Scientist: How does a binder grip a helical surface where greasy and aromatic side chains lie among acids and amides? It has to cover the former without leaving the latter short of hydrogen-bond partners. That is the problem on this cyclodeaminase/cyclohydrolase domain-containing protein from unclassified Candidatus Omnitrophota.

The target sequence is: MLYKNTSIKKYLDDLAAKKPAPGGGSAAALSCALGCALLSMSANFSIGKEKYKKYEKELKGILAKSENYRKRFLELADLDVRAYSAYAKAKDKKVKVKAKKYSQQVVKEISSLSYKAVQLCPALAEKGNAYLINDVLAGAELLNAGFNSALVNIE

The starting minibinder, 65 residues long, is: SRKEKIRYLRYIPIRQALKYLSGAELRRFAKVALKEFPKEFRLALEDANGDSGDSVRFSVPRILA

Predicted starting complex, target first:
Amino acid sequence: MLYKNTSIKKYLDDLAAKKPAPGGGSAAALSCALGCALLSMSANFSIGKEKYKKYEKELKGILAKSENYRKRFLELADLDVRAYSAYAKAKDKKVKVKAKKYSQQVVKEISSLSYKAVQLCPALAEKGNAYLINDVLAGAELLNAGFNSALVNIE
Amino acid sequence: SRKEKIRYLRYIPIRQALKYLSGAELRRFAKVALKEFPKEFRLALEDANGDSGDSVRFSVPRILA
Repeated sequence: MLYKNTSIKKYLDDLAAKKPAPGGGSAAALSCALGCALLSMSANFSIGKEKYKKYEKELKGILAKSENYRKRFLELADLDVRAYSAYAKAKDKKVKVKAKKYSQQVVKEISSLSYKAVQLCPALAEKGNAYLINDVLAGAELLNAGFNSALVNIE
Repeated sequence: SRKEKIRYLRYIPIRQALKYLSGAELRRFAKVALKEFPKEFRLALEDANGDSGDSVRFSVPRILA
């Protein structure tokens, strides 16, 4: 099942239920997607304002990256569901090993992408809209939680 | 304060880099981070070593070698 076009409630209900997926890897990706959304929001509230015009080219670059990462993290949240569901369903040992390897690749990408995304935070905080510093902080915390959660699932 | 928040936002990527990078990539990252954010880099290094218990996994000479 793909969750990207479902409700937040449906995702959380299934995450909390006795089901093989969604699980911690998918939740890590979604945490990172939320983090990136907050970074994009901060950049959007900075671009086009005279006070921040000095840094506008850099802020547009940050926005482009955070939007690419945000969209990929949402995809990875669903890819983790599909990968782990395939692992849980597999009965043949060779099929199960291959499915586990793919699931591990998804989780490794979540951690790799979080590392890239969190590097946007210092410049965004220093050069962007000062009124949104707490949203940049929240974004960084969500990215870091997703990073560490993804690492827990890497064997 | 705003200064403390910015310091923390510099610290988080360094902590992730210490977990994610190694070798030449870590060296390149560390050169920039140590030059631009020396306090945050040293704090992140101390905290990363503290997570390892009594073992020292990271030092400036070792990373920059």

Colleague: All structures and binding outcomes here are computed, and none has been measured. The binder lays its first helix against the site. Each mutant is built on, and compared with, the best design so far, called the reference.

Scientist: Binder Phe29, on the second helix, only grazes target Tyr115 and Gln119. Would Phe29Ala be preferred over the starting design?

Colleague: Yes, it is predicted to bind better and becomes the reference. Ala29 still brushes target Tyr115. Binder Leu9, Ala17 and Tyr20 gain contacts with target Pro122, Tyr115 and Ser111, respectively, though Tyr20 leaves Tyr115. Removing the bulky ring may let the first helix settle more comfortably.

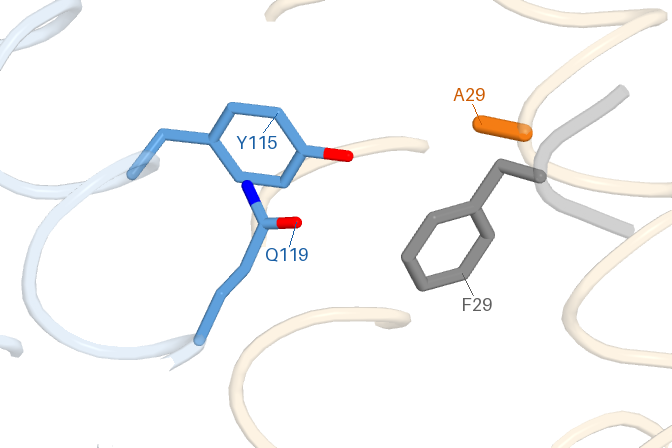
Phe29Ala, with the old side chain gray, the new one orange, and target Tyr115 and Gln119 blue. Only one of the repeated predictions is pictured each time, with dashes for its possible hydrogen bonds; a bond that most other predictions lack is treated as absent in the text.

Scientist: Binder Gly50, on the third helix, has no lasting contact with the target. Does Gly50Arg hurt?

Colleague: No, predicted binding is essentially unchanged. Arginine finds no steady partner on the target either, which probably explains it. The reference keeps glycine.

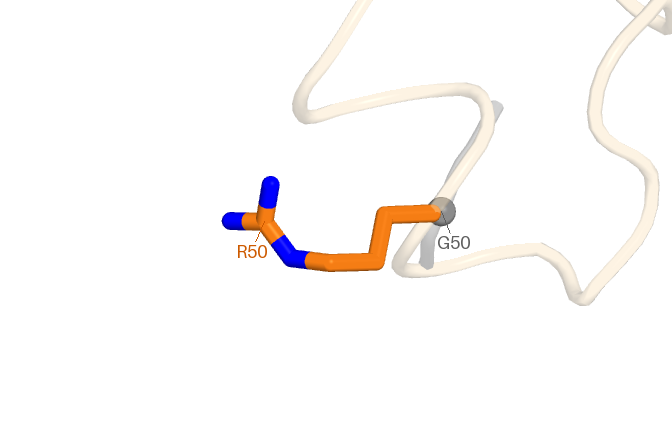
Gly50Arg, with no target residue near enough to draw.

Scientist: Binder Arg10 lies against target Pro122 and forms a salt bridge with Glu126. Binder Gln16 touches target Tyr115 and Phe147, hydrogen-bonding to Asn144 and the Tyr115 backbone. Leu21, in a binder loop, also touches that tyrosine. True or false: combining Arg10His, Gln16Lys and Leu21Tyr strengthens binding.

Colleague: False; predicted binding gets far weaker, and no reliable bound arrangement emerges. Histidine, short and mostly neutral, may lose the salt bridge, but this mutant cannot separate the three effects.

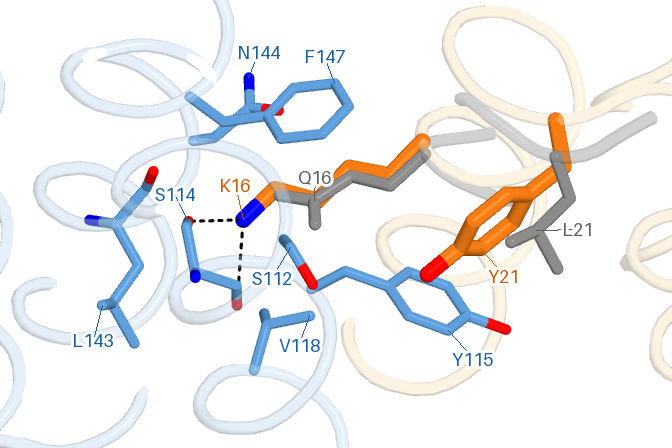
Gln16Lys and Leu21Tyr near target Tyr115, Val118, Asn144 and Phe147.

Scientist: Binder Lys5 lies along target Ile133 and Leu137 and hydrogen-bonds to Asn134. Binder Tyr20 covers target Ser111, Ser112 and Phe147. Is the effect of Lys5Arg and Tyr20Met, plus Leu21Ala beside target Tyr115, positive, negative or null?

Colleague: Strongly negative for predicted affinity. Arg5 keeps lysine's partners and Met20 touches target Ser112, Tyr115 and Phe147, but Ala21 loses contact. Reduced hydrophobic coverage at binder positions 20 and 21 is a plausible cause, though neither is isolated.

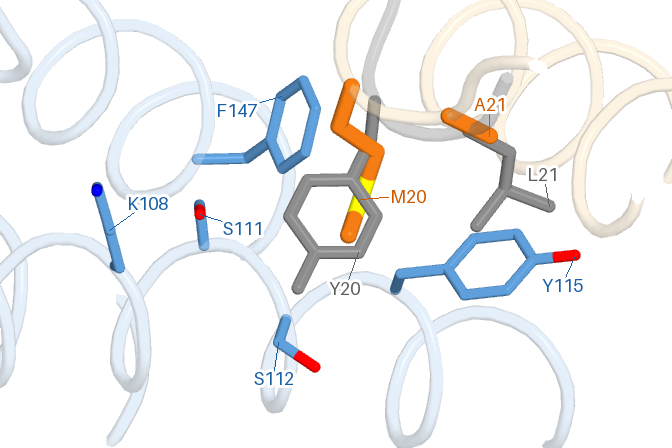
Tyr20Met and Leu21Ala near target Ser111, Ser112, Tyr115 and Phe147.

Scientist: A quick check on Arg10Tyr alone, replacing the partner of target Pro122 and Glu126: gain, loss or wash?

Colleague: A predicted loss. Tyr10 touches both and hydrogen-bonds to Glu126, while binder Leu9 loses target Val136. A neutral hydroxyl is probably a poorer match for that carboxylate than positively charged arginine.

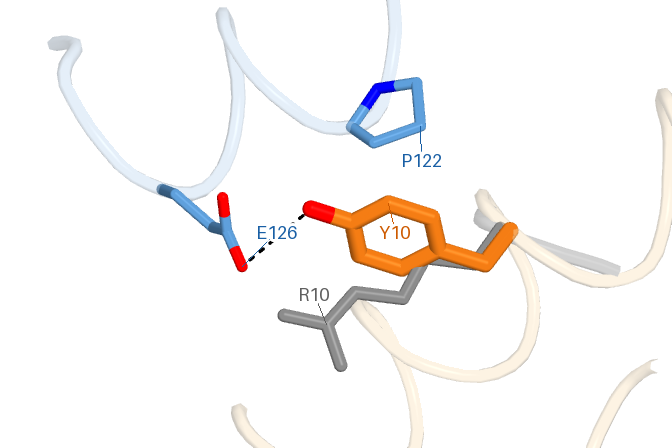
Arg10Tyr beside target Pro122 and Glu126.

Scientist: Binder Ile12 touches target Val118 and Asn144. Binder Lys19 lies across target Phe147 and Leu151 and hydrogen-bonds to Asn148. Would Ile12Tyr and Lys19Tyr, with Gln16Ser between target Tyr115 and Asn144, be preferred over the reference?

Colleague: No, the reference is predicted to bind far better. The mutant cannot be placed with confidence, so its contacts offer no explanation. Two added rings flanking a shortened side chain may simply fit poorly.

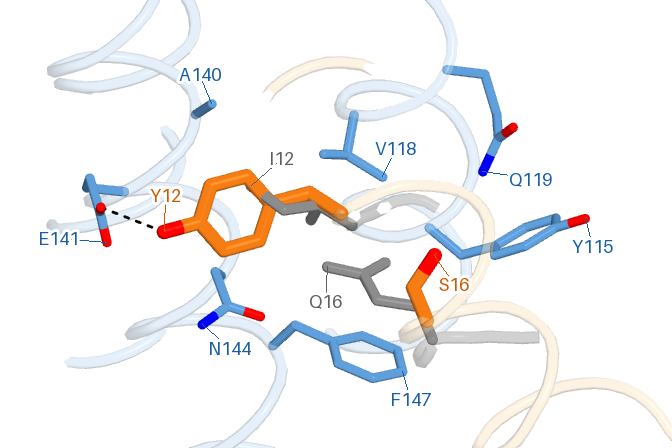
Gln16Ser and Ile12Tyr near target Tyr115, Val118, Glu141 and Asn144.

Scientist: Arg10Lys keeps the charge facing target Glu126, Ile12Met stays hydrophobic beside target Val118, and Gln16Arg changes the link to target Tyr115 and Asn144. Does that combination hurt?

Colleague: Yes, predicted binding suffers badly, with no dependable placement. Lysine has less reach than arginine, and Arg16 would bring charge into a largely nonpolar patch. Either might contribute, as might methionine's flexibility.

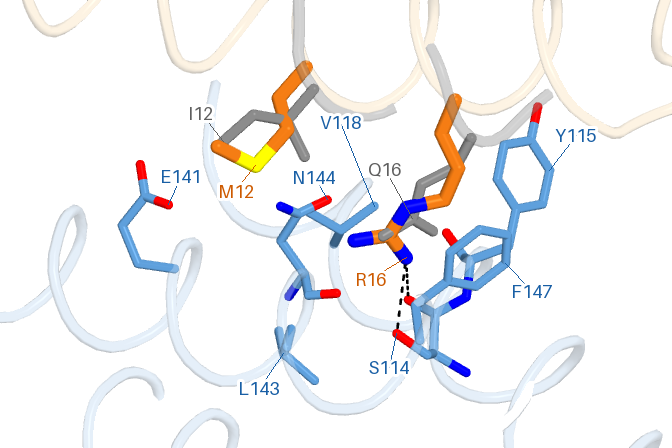
Gln16Arg and Ile12Met near target Tyr115, Val118, Asn144 and Phe147.

Scientist: Binder Ala17 and Leu21 both rest on target Tyr115, and binder Ile12 on target Val118 and Asn144. True or false: Ile12Glu, Ala17Gln and Leu21Asp together strengthen binding.

Colleague: False; computed binding is much weaker, and the binder's position is uncertain. Three nonpolar side chains become polar or charged, and stripping water from them is probably costly.

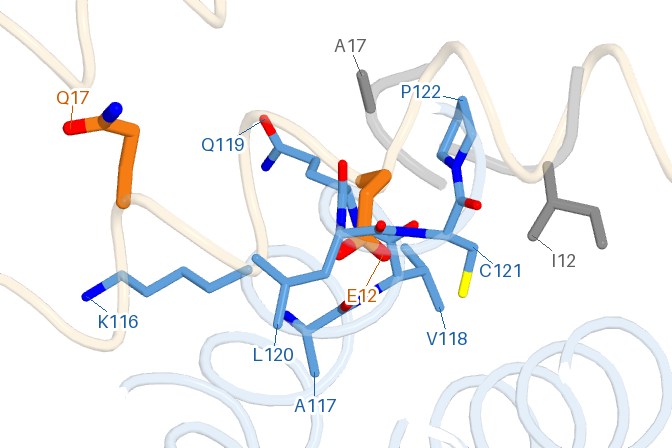
Ile12Glu and Ala17Gln, overlaid on the reference pose, near target Val118, Gln119 and Pro122.

Scientist: Binder Leu9 nestles among target Cys121, Pro122, Val136 and Leu137. Is Leu9Ala positive, negative or null for affinity?

Colleague: Negative, by prediction. Ala9 reaches only Cys121 of that group. Other binder residues pick up contacts, but these apparently cannot make up for an underfilled hydrophobic pocket.

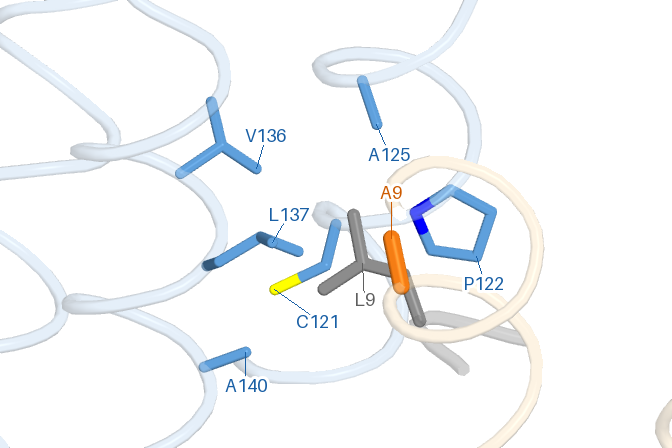
Leu9Ala among target Cys121, Pro122, Val136 and Leu137.

Scientist: Take Gln16Lys by itself, where glutamine touches target Phe147 and bonds to Asn144 and the Tyr115 backbone. Gain, loss or wash?

Colleague: A large predicted loss. Lys16 touches target Tyr115, Val118 and Phe147 and still bonds to Asn144, but the backbone hydrogen bond goes. Partly burying a charge among those nonpolar groups is a likely penalty. This substitution could be enough to explain the earlier triple mutant containing it.

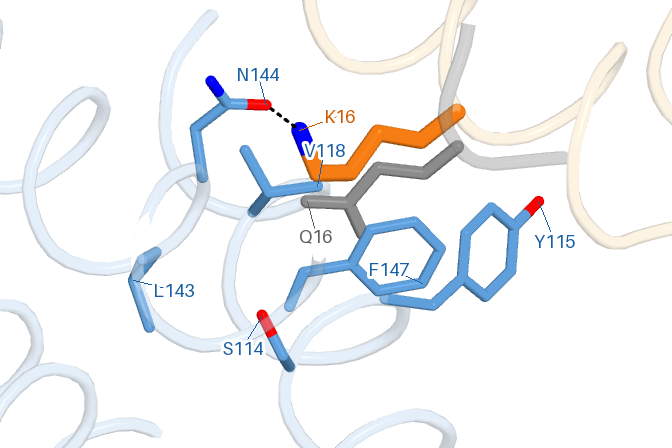
Gln16Lys among target Tyr115, Val118, Asn144 and Phe147.

Scientist: Binder Leu21 leans on target Tyr115. Would Leu21Ile be preferred?

Colleague: No, the reference is expected to bind better. Ile21 touches the same tyrosine, so the contacts don't explain the difference. Branching nearer the backbone may suit this loop less well.

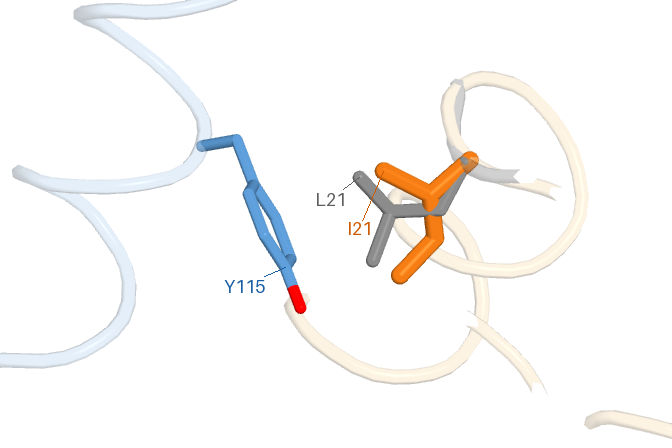
Leu21Ile beside target Tyr115.

Scientist: Consider Leu9Phe in the pocket by target Val136, Tyr20His over target Ser112 and Phe147, and Ala29Leu at the fringe of target Tyr115. Do they hurt binding?

Colleague: Yes, severely in the prediction, and no trustworthy complex results. Phenylalanine may overfill the pocket, histidine offers less nonpolar surface, and leucine restores bulk at position 29. Their separate shares are unknown.

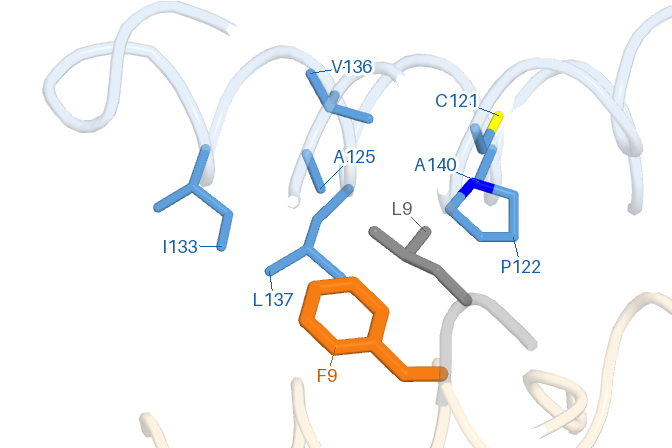
Leu9Phe, overlaid on the reference pose, among target Cys121, Pro122, Val136 and Leu137.

Scientist: Binder Tyr8 lies against target Glu141 and hydrogen-bonds to it. True or false: Tyr8Lys strengthens binding.

Colleague: False; modelled binding is far weaker, with no convincing placement. Lysine could in principle pair with glutamate, but a flexible chain may be unable to replace a rigid ring that supplies both surface and a positioned hydroxyl.

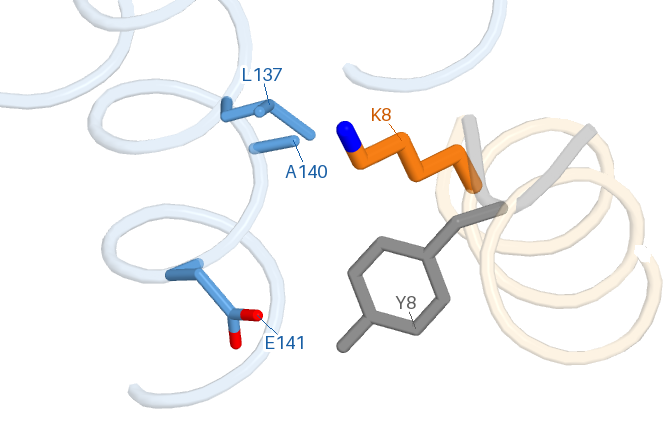
Tyr8Lys, overlaid on the reference pose, near target Leu137, Ala140 and Glu141.

Scientist: Binder Ile6 touches target Glu126, binder Pro13 meets target Val118 and Gln119, and binder Lys19 spans target Phe147, Asn148 and Leu151. Is the combined effect of Ile6Ser, Pro13Trp and Lys19Ile positive, negative or null?

Colleague: Very negative for computed affinity, even though Ser6 gains a hydrogen bond to target Glu126 and Trp13 one to target Tyr115. Ile19 retains only Phe147, while binder Leu9 and Ile12 lose target Val136 and Val118, respectively. The new bonds may not repay the disturbed packing and the lost Asn148 bond.

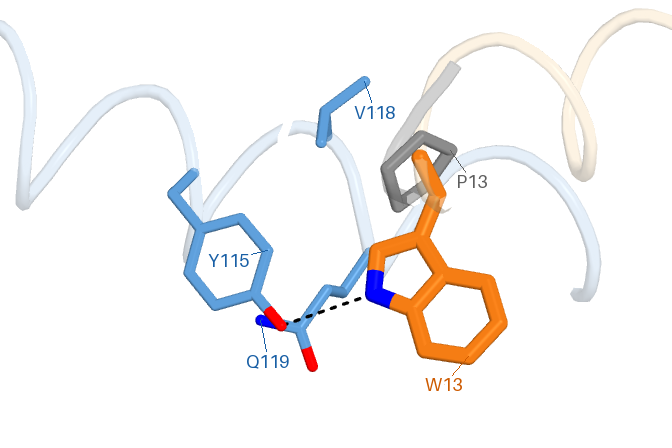
Pro13Trp beside target Tyr115, Val118 and Gln119.

Scientist: Binder Tyr11 has no steady target partner. Combine Tyr11Phe with Pro13Thr, by target Val118 and Gln119, and Ala29Ile, by target Tyr115. Gain, loss or wash?

Colleague: A predicted loss. Thr13 keeps only Gln119, and neither Phe11 nor Ile29 holds a contact. Binder Arg10 also loses its salt bridge, suggesting that the helix sits less snugly, though no single substitution can be blamed.

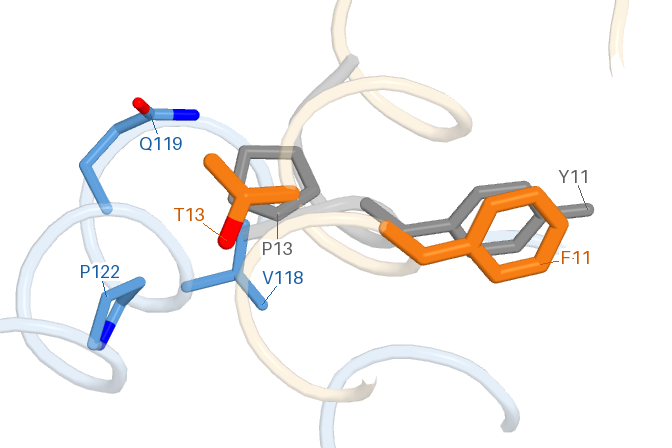
Pro13Thr and Tyr11Phe with target Val118, Gln119 and Pro122.

Scientist: Would Arg10Met be preferred, replacing the arginine that touches target Pro122 and pairs with Glu126?

Colleague: No, the reference has far better predicted binding. The binder shifts, Met10 meets target Asn144, and binder Arg2 loses its hydrogen bond to the target's Glu126 backbone. Together with the milder loss for tyrosine, this suggests that a polar link to Glu126 helps hold the helix in place.

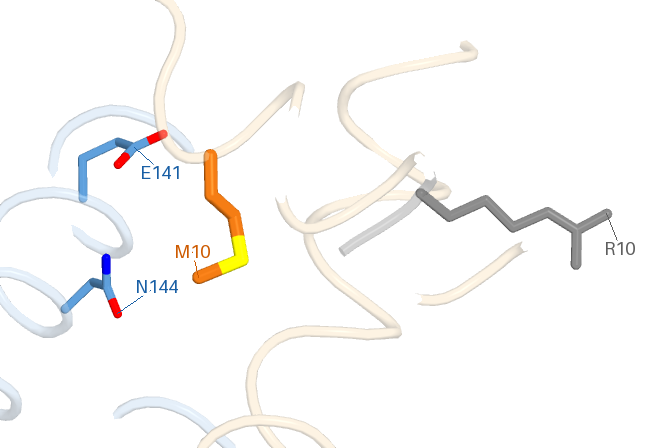
Arg10Met, with the old binder overlaid on the new pose, near target Glu141 and Asn144.

Scientist: Take Pro13Ala, where proline meets target Val118 and Gln119, and Gln16Val, where glutamine bonds to target Tyr115 and Asn144. Add Phe58Leu, at a binder loop position without steady target contact. Does this hurt?

Colleague: No, it helps predicted binding, and all three are carried forward. Ala13 touches target Gln119 and Pro122, and its backbone hydrogen-bonds to Gln119. Val16 gives up glutamine's hydrogen bonds but sits against target Tyr115, Val118 and Phe147. Leu58 stays uninvolved at the interface. Alanine may regularize the helix, and valine may suit the nonpolar patch better than charged lysine does, but the credit cannot be divided.

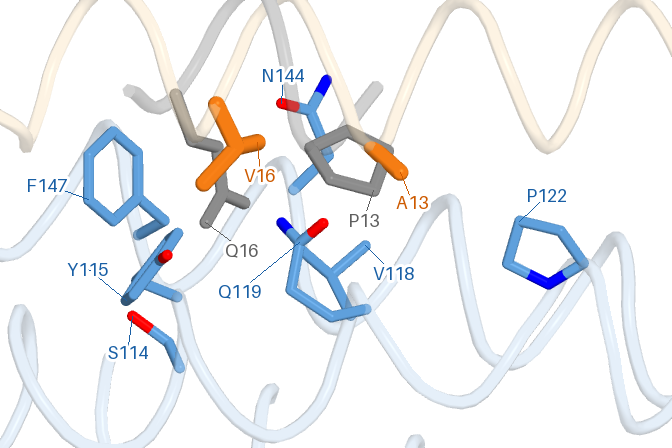
Gln16Val and Pro13Ala near target Tyr115, Val118, Gln119, Pro122 and Phe147.

Scientist: Which design comes out best overall?

Colleague: That one, carrying Pro13Ala, Gln16Val, Phe29Ala and Phe58Leu. It is predicted to bind better than the start, with a confidently modelled interface.

Its sequence is: SRKEKIRYLRYIAIRVALKYLSGAELRRAAKVALKEFPKEFRLALEDANGDSGDSVRLSVPRILA

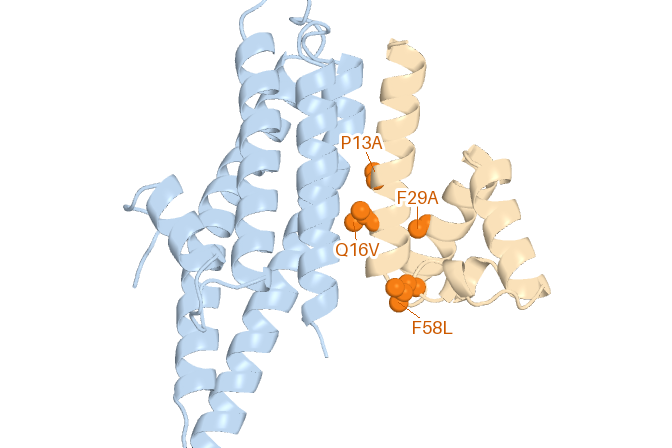
The final complex, with the target pale blue, the binder pale orange, and side chains differing from the start as orange spheres.

Scientist: So what does this target want from a binder?

Colleague: The predictions favor a helix with closely fitted nonpolar side chains and a few polar anchors. Single substitutions support binder Tyr8 against target Glu141, binder Leu9 in the pocket by target Val136, binder Arg10 paired with target Glu126, and binder Leu21 on target Tyr115. They also favor small alanine over phenylalanine at binder position 29.

With less certainty, combined substitutions favor Ala13 and Val16 in the binder, and keeping its Ile12, Ala17, Lys19 and Tyr20. The predictions argue against charge in the patch formed by target Tyr115, Val118 and Phe147, against shrinking binder Leu9, and against giving up the binder's Tyr8 ring or Arg10 salt bridge.